The binder covers a patch on an exonuclease domain-containing protein from Pseudomonadota, where a helix bearing two phenylalanines lies among loops with several charged side chains. The target sequence may be just one domain of that protein. Every structure and every verdict on binding here is computed, not measured.

Target sequence: MRLIILDTETTGLSPAEGRIVEIAAVEMLDGKLTGREFHHLLNPEHPISEEITEIIGINNAMVAGKPIFADIAQAFIDFVGNDKLVVHNAEFDREFLDFEFFNIDLDWPHLSKPELWIDTLAYFKEKHPGERCSLDALCERYGIQEAEGTDLETVRSAKMLGMLYFAALQCGSFESELF

Starting design, a 94-residue minibinder: MVLKIYVIEKTEEGTFILEFYLDENGFIGFSGPDSYEIAKPLKEIVKEYGKTLTLREIGEKFIEKIIEFLKSKNPNAKLKIEMSVLTYEEAANQ

Predicted structure:
């Protein structure tokens, strides 16, 4: 089973005002990272405030020569194929992608197919009610260690999320109900 | 610069807020009930006039389409609509 683990960075909390500034997708096949990745830093086509830069670590200089979303949108669709997306707080990323695809007039059927989105935040909140379900907290709980080497933060987060999700599926007899 | 349109819609079911944004590159942002369906004809206005009209002039056309849509759905709705053209800093602080 091919899964695509997705993480984005944005210039705001709402797609009405913000844009995607970084996108990372990593391939997992039968519970193993394959090493195939899709990654772009993007020009959001508007200024990034100092406040946002402090939060996401991305400033205007870093994105000034980068492609815009339209430049990479079809390649992203091709990378995902017809497979499910695994996303921590999936509706957040889906909404930003929905606005980006709307504004470039490119149809991506995934956006209207909830069955193709696995929301790991919702999944882990159900398993661990009342507990912190940030990626870092969950990785500590499940003993997920970072891969050796230095990936960009967003690529590393996607890889860790994939390993976390698969580890959780291996825990006990109820895993088939969530798959 | 960013065009912002703020809409208060009062209906029998309640009071709703819709917001629409347009930047100088033609990117449309929106929020609120039915805003996605309203944004579709707004995008056509941007395609037709985005190279020839100012943000404020496009905003006037946006307002016409917003009213048309909301009144067609709720003929008795009461609408309050405000339009502004803001710097990115001003828009981010709202």
């Amino acid at each position: 089973m091919r899964l695509i683990i997705l993480d984005t960075e944005t210039t705001g909390l709402s797609p009405a005002e913000g844009r995607i500034v970084e996108i990372a997708a990593v391939e997992m096949l039968d519970g193993k990272l394959t090493g195939r990745e899709f990654h772009h830093l993007l020009n959001p086509e508007h200024p990034i405030s100092e406040e946002i830069t402090e939060i996401i670590g991305i400033n205007n200089a870093m994105v000034a020569g980068k492609p815009i979303f339209a430049d990479i949108a079809q390649a992203f669709i091709d990378f995902v194929g017809n497979d499910k997306l695994v996303v921590h707080n999936a509706e957040f990323d889906r909404e930003f992608l929905d606005f980006e695809f709307f504004n470039i007039d490119l149809d991506w059927p995934h956006l209207s197919k909830p069955e193709l989105w696995i929301d790991t935040l919702a999944y882990f909140k159900e398993k661990h009610p009342g507990e912190r379900c940030s990626l870092d907290a969950l990785c500590e709980r499940y003993g997920i260690q970072e891969a050796e080497g230095t990936d960009l933060e967003t690529v590393r987060s996607a890889k860790m999320l994939g390993m976390l999700y698969f580890a959780a599926l291996q825990c006990g007899s109820f895993e088939s109900e969530l798959f | 610069m960013v065009l912002k349109i703020y809409v208060i819609e009062k209906t029998e079911e309640g009071t709703f807020i819709l917001e629409f944004y347009l930047d100088e590159n033609g990117f449309i942002g929106f929020s609120g009930p039915d805003s996605y369906e309203i944004a579709k004809p707004l995008k056509e206005i941007v395609k037709e006039y985005g190279k020839t009209l100012t943000l404020r002039e496009i905003g006037e056309k946006f307002i016409e389409k917003i009213i048309e849509f909301l009144k067609s759905k709720n003929p008795n709705a009461k609408l309050k609509i405000e339009m502004s053209v803001l710097t990115y800093e001003e828009a981010a602080n709202q």

The target's helix presents Phe99, Phe102 and Asn103, with Asp105 just beyond, while loops supply Pro15, Ala16, Glu17, Arg19, His46 and Pro47. Each step mutates the current lead, the best binder design so far, and is judged against it.

## Step 1: Position 21

Is the Tyr21Val variant predicted to bind worse than the current lead? Yes, far worse. On the binder's second strand, Tyr21 rests against the target's Ala16 and Glu17 and hydrogen-bonds to Glu17. The variant cannot be placed with confidence, but a short valine presumably fails to reach that loop.

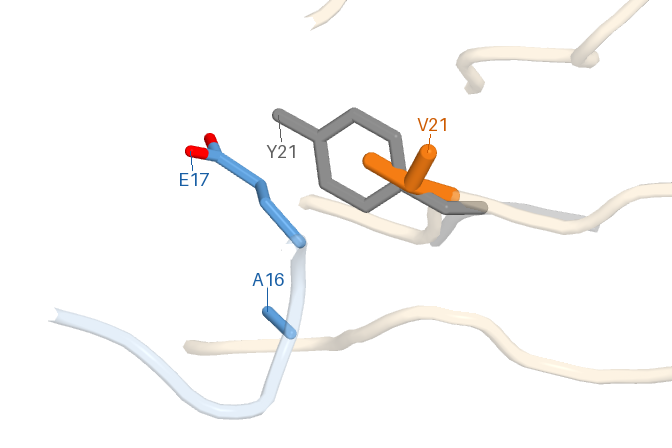
Tyr21Val, laid onto the earlier pose near Ala16 and Glu17, with the old side chain gray, the new one orange and target residues blue. These views use one predicted model apiece and draw its polar contacts as dashes; a bond that most other predictions lack is treated as absent in the text.

## Step 2: Position 43

What does Lys43Leu do to predicted binding? It weakens it severely. From the binder's first helix, Lys43 lies against the target's Phe102, hydrogen-bonds to its backbone and forms a salt bridge with Asp105. Leucine can make neither polar link, which may be why no reliable pose emerges.

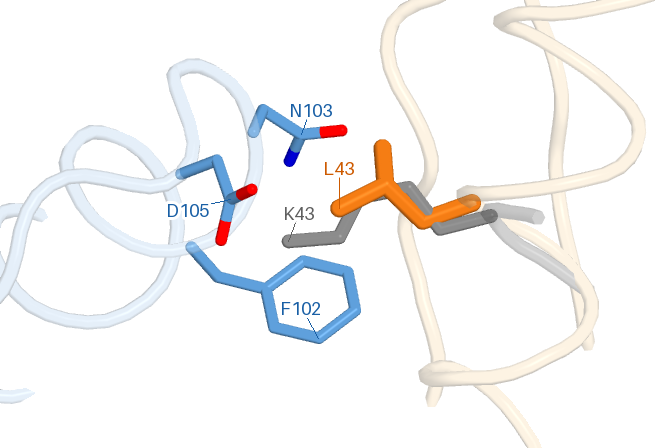
Lys43Leu beside the target's Phe102, Asn103 and Asp105.

## Step 3: Position 88

Suppose Tyr88Lys enters the binder. What would happen to its binding? It would probably weaken greatly. Tyr88, in the binder's third helix, leans on the target's His46 and Pro47. With lysine the placement becomes uncertain, and the old contacts cannot tell us whether the missing ring or the added charge is responsible.

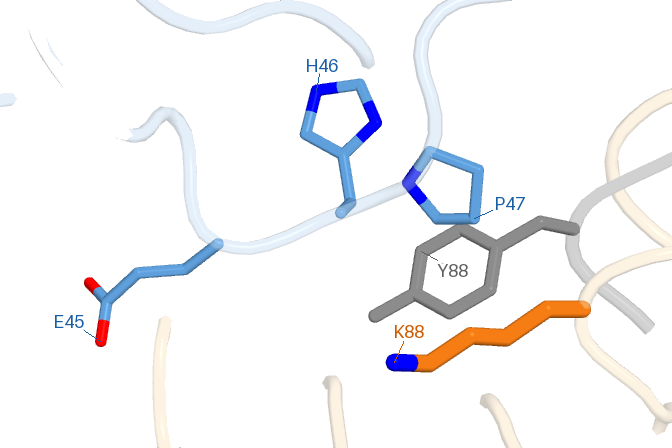
Tyr88Lys beside the target's Glu45, His46 and Pro47.

## Step 4: Position 21

Consider Tyr21Lys. Does it raise, lower or preserve predicted binding? It lowers it sharply. Lysine could in principle pair with the target's Glu17, yet the model finds no convincing arrangement. Taken with valine, this suggests that tyrosine's broad ring suits the Ala16 and Glu17 loop better than a small or flexible side chain.

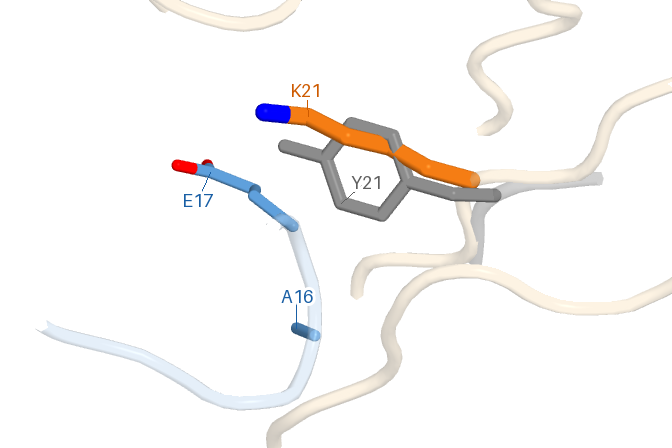
Tyr21Lys, laid onto the earlier pose near the target's Ala16 and Glu17.

## Step 5: Position 39

Is Ala39Leu expected to bind worse than the current lead? Yes, by a wide margin. Ala39, in the binder's first helix, sits against the target's Phe102. The variant has no dependable pose, probably because leucine needs more room than that ring leaves.

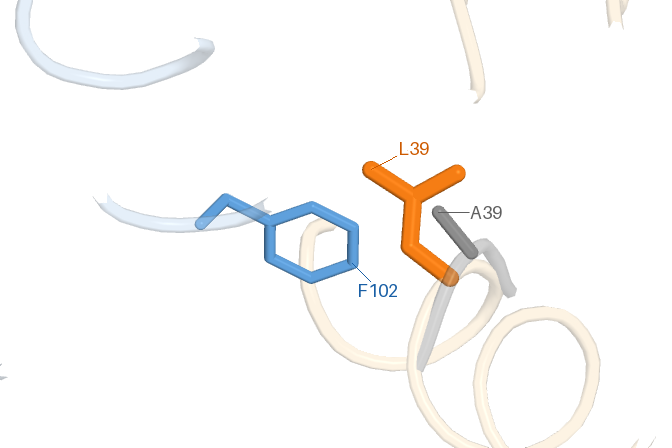
Ala39Leu, laid onto the earlier pose near the target's Phe102.

## Step 6: Position 27

What does Phe27Tyr do to modelled binding? It strengthens it greatly. On the binder's third strand, Phe27 packs against the target's Arg19, Phe99, Glu100 and Asn103. Tyrosine keeps the packing with Arg19 and Asn103 and hydrogen-bonds to the backbone of Pro15. Elsewhere, the binder's Asn25 settles against Glu45 while its Tyr21 leaves Ala16.

A hydroxyl plausibly suits these partly polar surroundings better than a bare ring. This variant becomes the current lead.

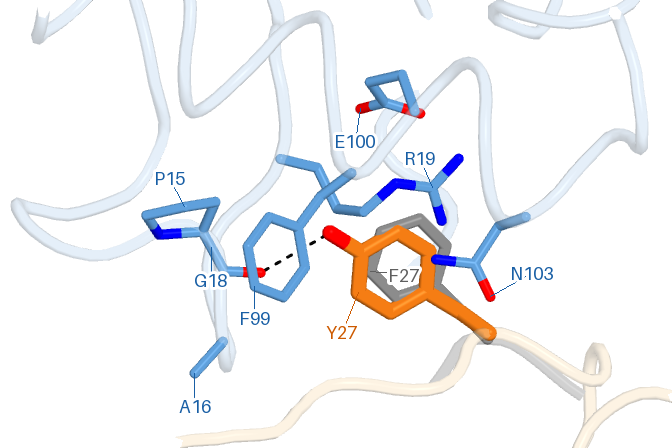
Phe27Tyr among target residues including Pro15, Arg19, Phe99, Glu100 and Asn103.

## Step 7: Position 28

If Ile28Leu is introduced, what happens to binding? It likely improves. Both residues hydrogen-bond to the target's Asn103 through the backbone of the binder's third strand, so the contacts do not explain the gain. The current lead now carries Tyr27 and Leu28.

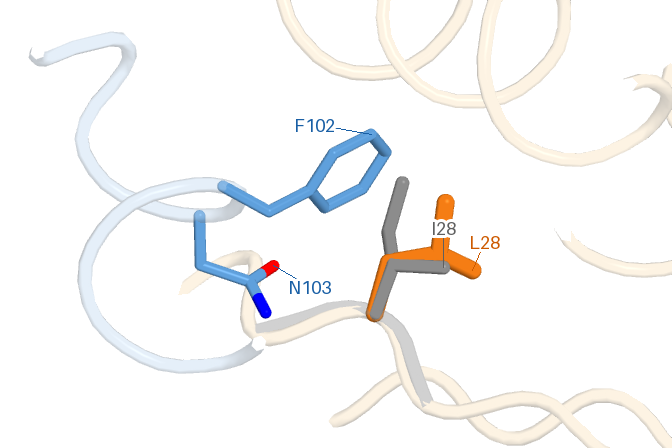
Ile28Leu beside the target's Phe102 and Asn103.

## Step 8: Position 30

Does Phe30Ala raise, lower or preserve predicted binding? It raises it. Phe30, also on the third strand, touches the target's Phe99 and Phe102, whereas alanine touches only Phe99.

The binder's Tyr36 gains contact with Asp98, its Tyr21 shifts from Glu17 to Ala16, and its Glu19 comes near the like-charged Glu17. Its Lys4 loses a salt bridge to Glu17, and its Asn25 a hydrogen bond to the Glu45 backbone. Removing bulk may let the surfaces settle together well enough to outweigh these costs. Ala30 joins the current lead.

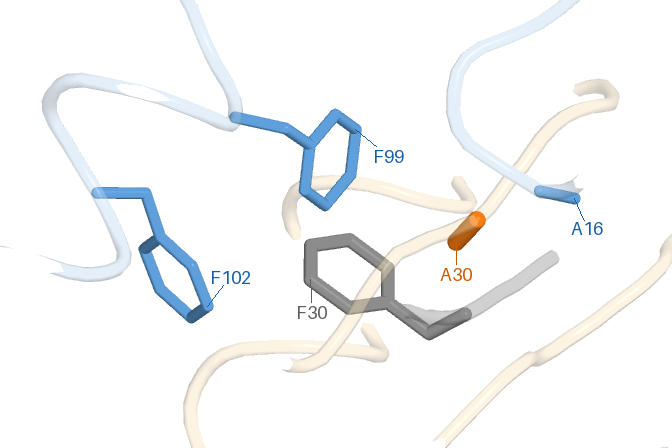
Phe30Ala beside the target's Ala16, Phe99 and Phe102.

## Step 9: Position 28

Is Leu28Lys worse than the current lead in predicted binding? Yes, much worse. The binder's Leu28 now packs against the target's Phe102 as well as keeping its backbone bond to Asn103. Lysine leaves the complex without a trustworthy pose, perhaps because a charge is costly in this nonpolar contact.

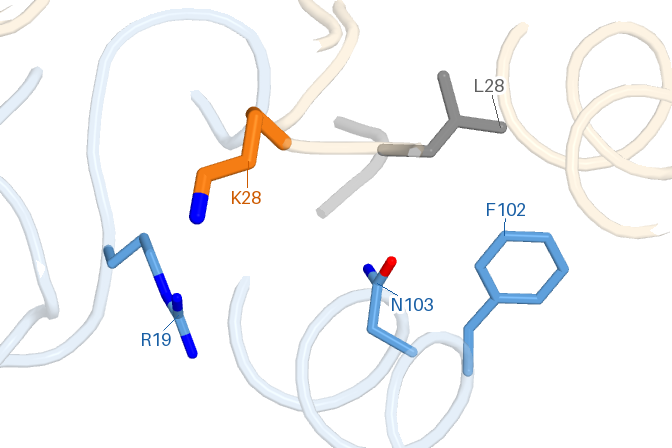
Leu28Lys, laid onto the earlier pose near the target's Arg19, Phe102 and Asn103.

## Step 10: Position 47

What does Lys47Arg do to computed binding? Nothing notable; it holds steady. From the binder's first helix, either residue forms a salt bridge with the target's Asp105, so the two positive groups appear interchangeable. The current lead keeps lysine.

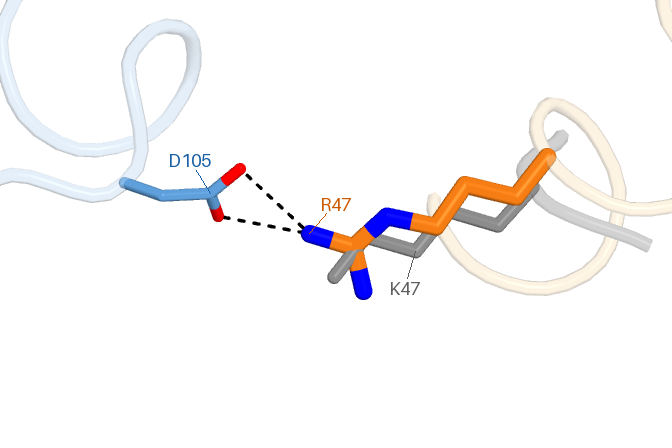
Lys47Arg beside the target's Asp105.

## Step 11: Position 88

Suppose the binder takes Tyr88Asn. How would its binding respond? Probably with little change at all. Asparagine keeps tyrosine's contact with the target's Pro47 and gives up His46, so the ring seems dispensable here. Lysine's charge or length may have been the trouble in step 3, although that mutation was made in an earlier design. Tyr88 stays.

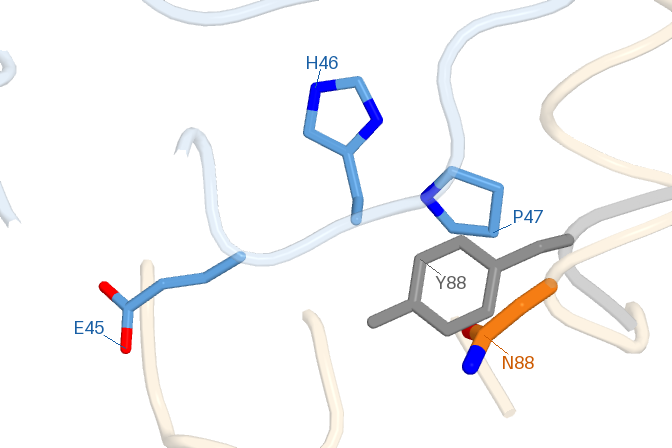
Tyr88Asn beside the target's Glu45, His46 and Pro47.

## Step 12: Position 29

Consider Gly29Met. Does predicted binding rise, fall or hold? It falls steeply. Gly29, on the binder's third strand, only grazes the target's Pro15, Ala16 and Phe99. No credible pose is found with methionine, suggesting that there is too little space here for a long side chain.

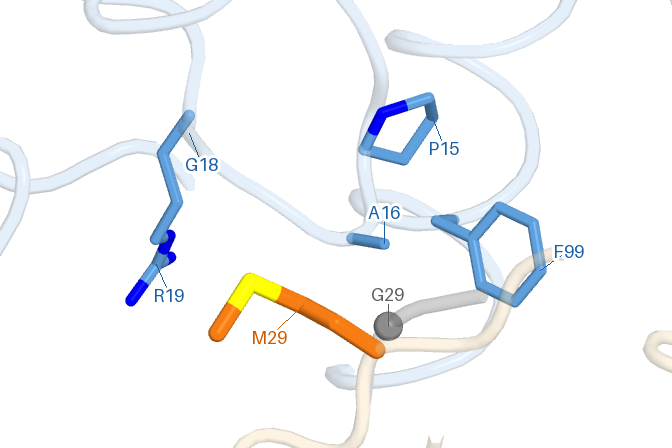
Gly29Met among target residues including Pro15, Ala16, Arg19 and Phe99.

## Step 13: Position 30

Is Ala30Ile predicted to bind worse than the current lead? Yes, worse. Isoleucine still touches the target's Phe99, and the binder's Ser35 gains contact with that ring. However, the binder's Leu28 loses Phe102 and its Tyr36 loses Phe99. As with phenylalanine, extra bulk at this position seems to hinder the neighbors' packing, so Ala30 remains.

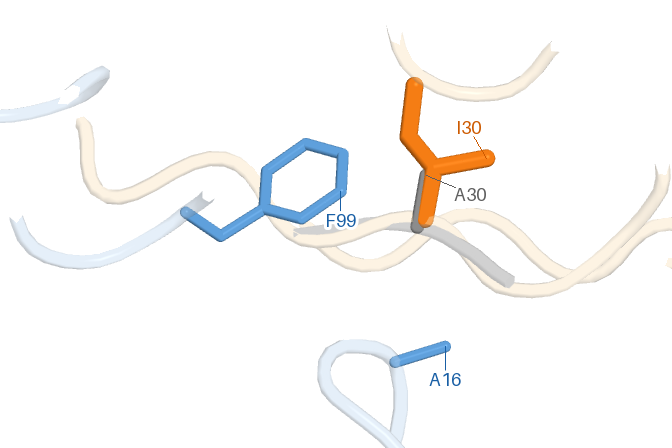
Ala30Ile beside the target's Ala16 and Phe99.

## Step 14: Position 4

What does Lys4Arg do to expected binding? Very little. On the binder's first strand, lysine just brushes the target's Ala16, and arginine just brushes Glu17. Neither engages firmly, which fits the similar outcome, and Lys4 is retained.

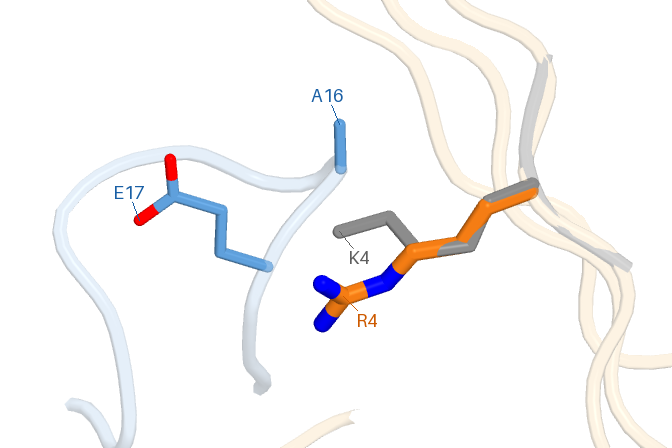
Lys4Arg beside the target's Ala16 and Glu17.

## Step 15: Position 28

Suppose Leu28His is introduced. What would become of binding? It would probably weaken a great deal, and the pose becomes doubtful. Histidine retains the backbone that bonds to the target's Asn103, but its polar, rigid ring is presumably a poor substitute for leucine against Phe102.

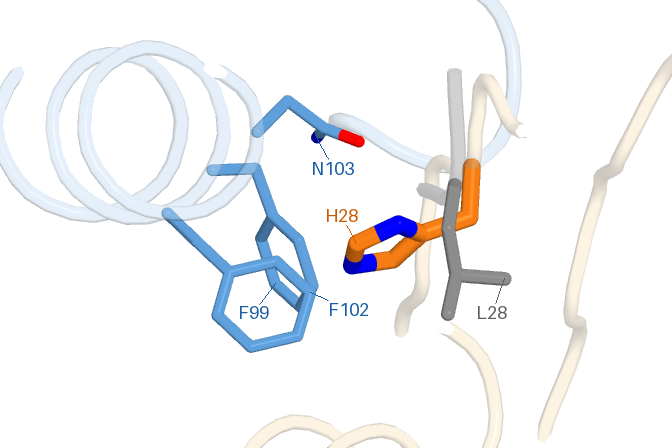
Leu28His, laid onto the earlier pose near the target's Phe99, Phe102 and Asn103.

## Step 16: Position 28

Does Leu28Tyr raise, lower or preserve modelled binding? It lowers it drastically. Tyrosine might be expected to stack on the target's Phe102, but the variant cannot be positioned reliably. Together with lysine and histidine, this points to a site suited to a compact aliphatic side chain.

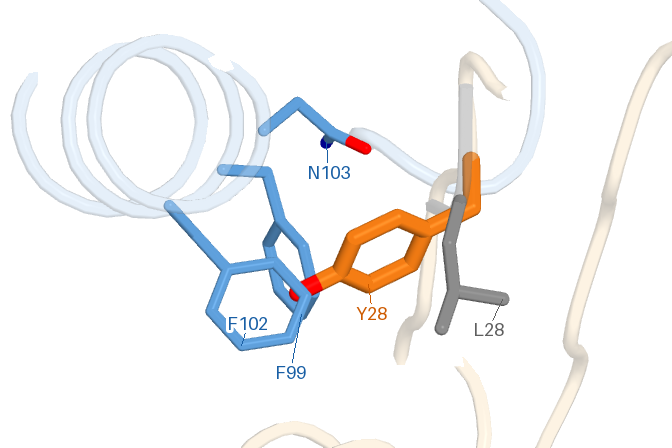
Leu28Tyr, laid onto the earlier pose near the target's Phe99, Phe102 and Asn103.

## What this target wants

The best design overall comes from step 8 and carries Phe27Tyr, Ile28Leu and Phe30Ala. It is predicted to bind far better than the starting design, with a confidently modelled interface.

Final design: MVLKIYVIEKTEEGTFILEFYLDENGYLGASGPDSYEIAKPLKEIVKEYGKTLTLREIGEKFIEKIIEFLKSKNPNAKLKIEMSVLTYEEAANQ

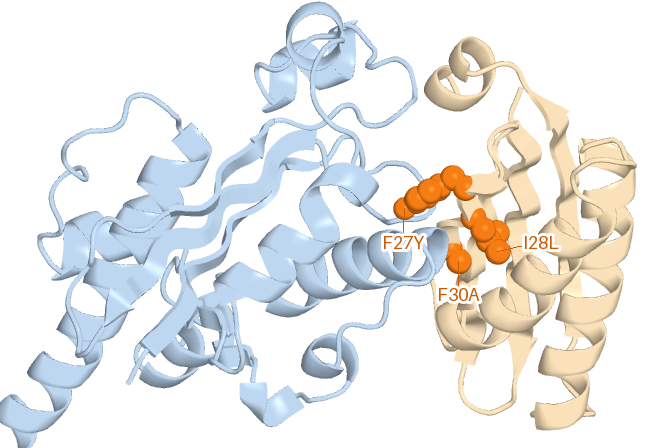
The final complex, with the target pale blue, the binder pale orange and the side chains that differ from the start as orange spheres.

The predictions favor a close fit around the target's Phe99 and Phe102. The binder's Leu28, Tyr36 and Ala39 cover Phe102, while Ala30, Tyr36 and Ala39 meet Phe99. Positions 29, 30 and 39 do best when small, and position 28 prefers leucine, with its backbone bonded to the target's Asn103.

Around that center, the models favor tyrosine at binder position 27, against Arg19, Glu100 and Asn103, and at position 21, against Ala16. The target's Asp105 is met by Lys43 and by either lysine or arginine at position 47. Position 4 also accepts either, and position 88 takes tyrosine or asparagine beside the target's Pro47.

The predictions argue against added bulk at binder positions 29, 30 and 39, charged or aromatic side chains at 28, valine or lysine at 21, leucine at 43 and lysine at 88.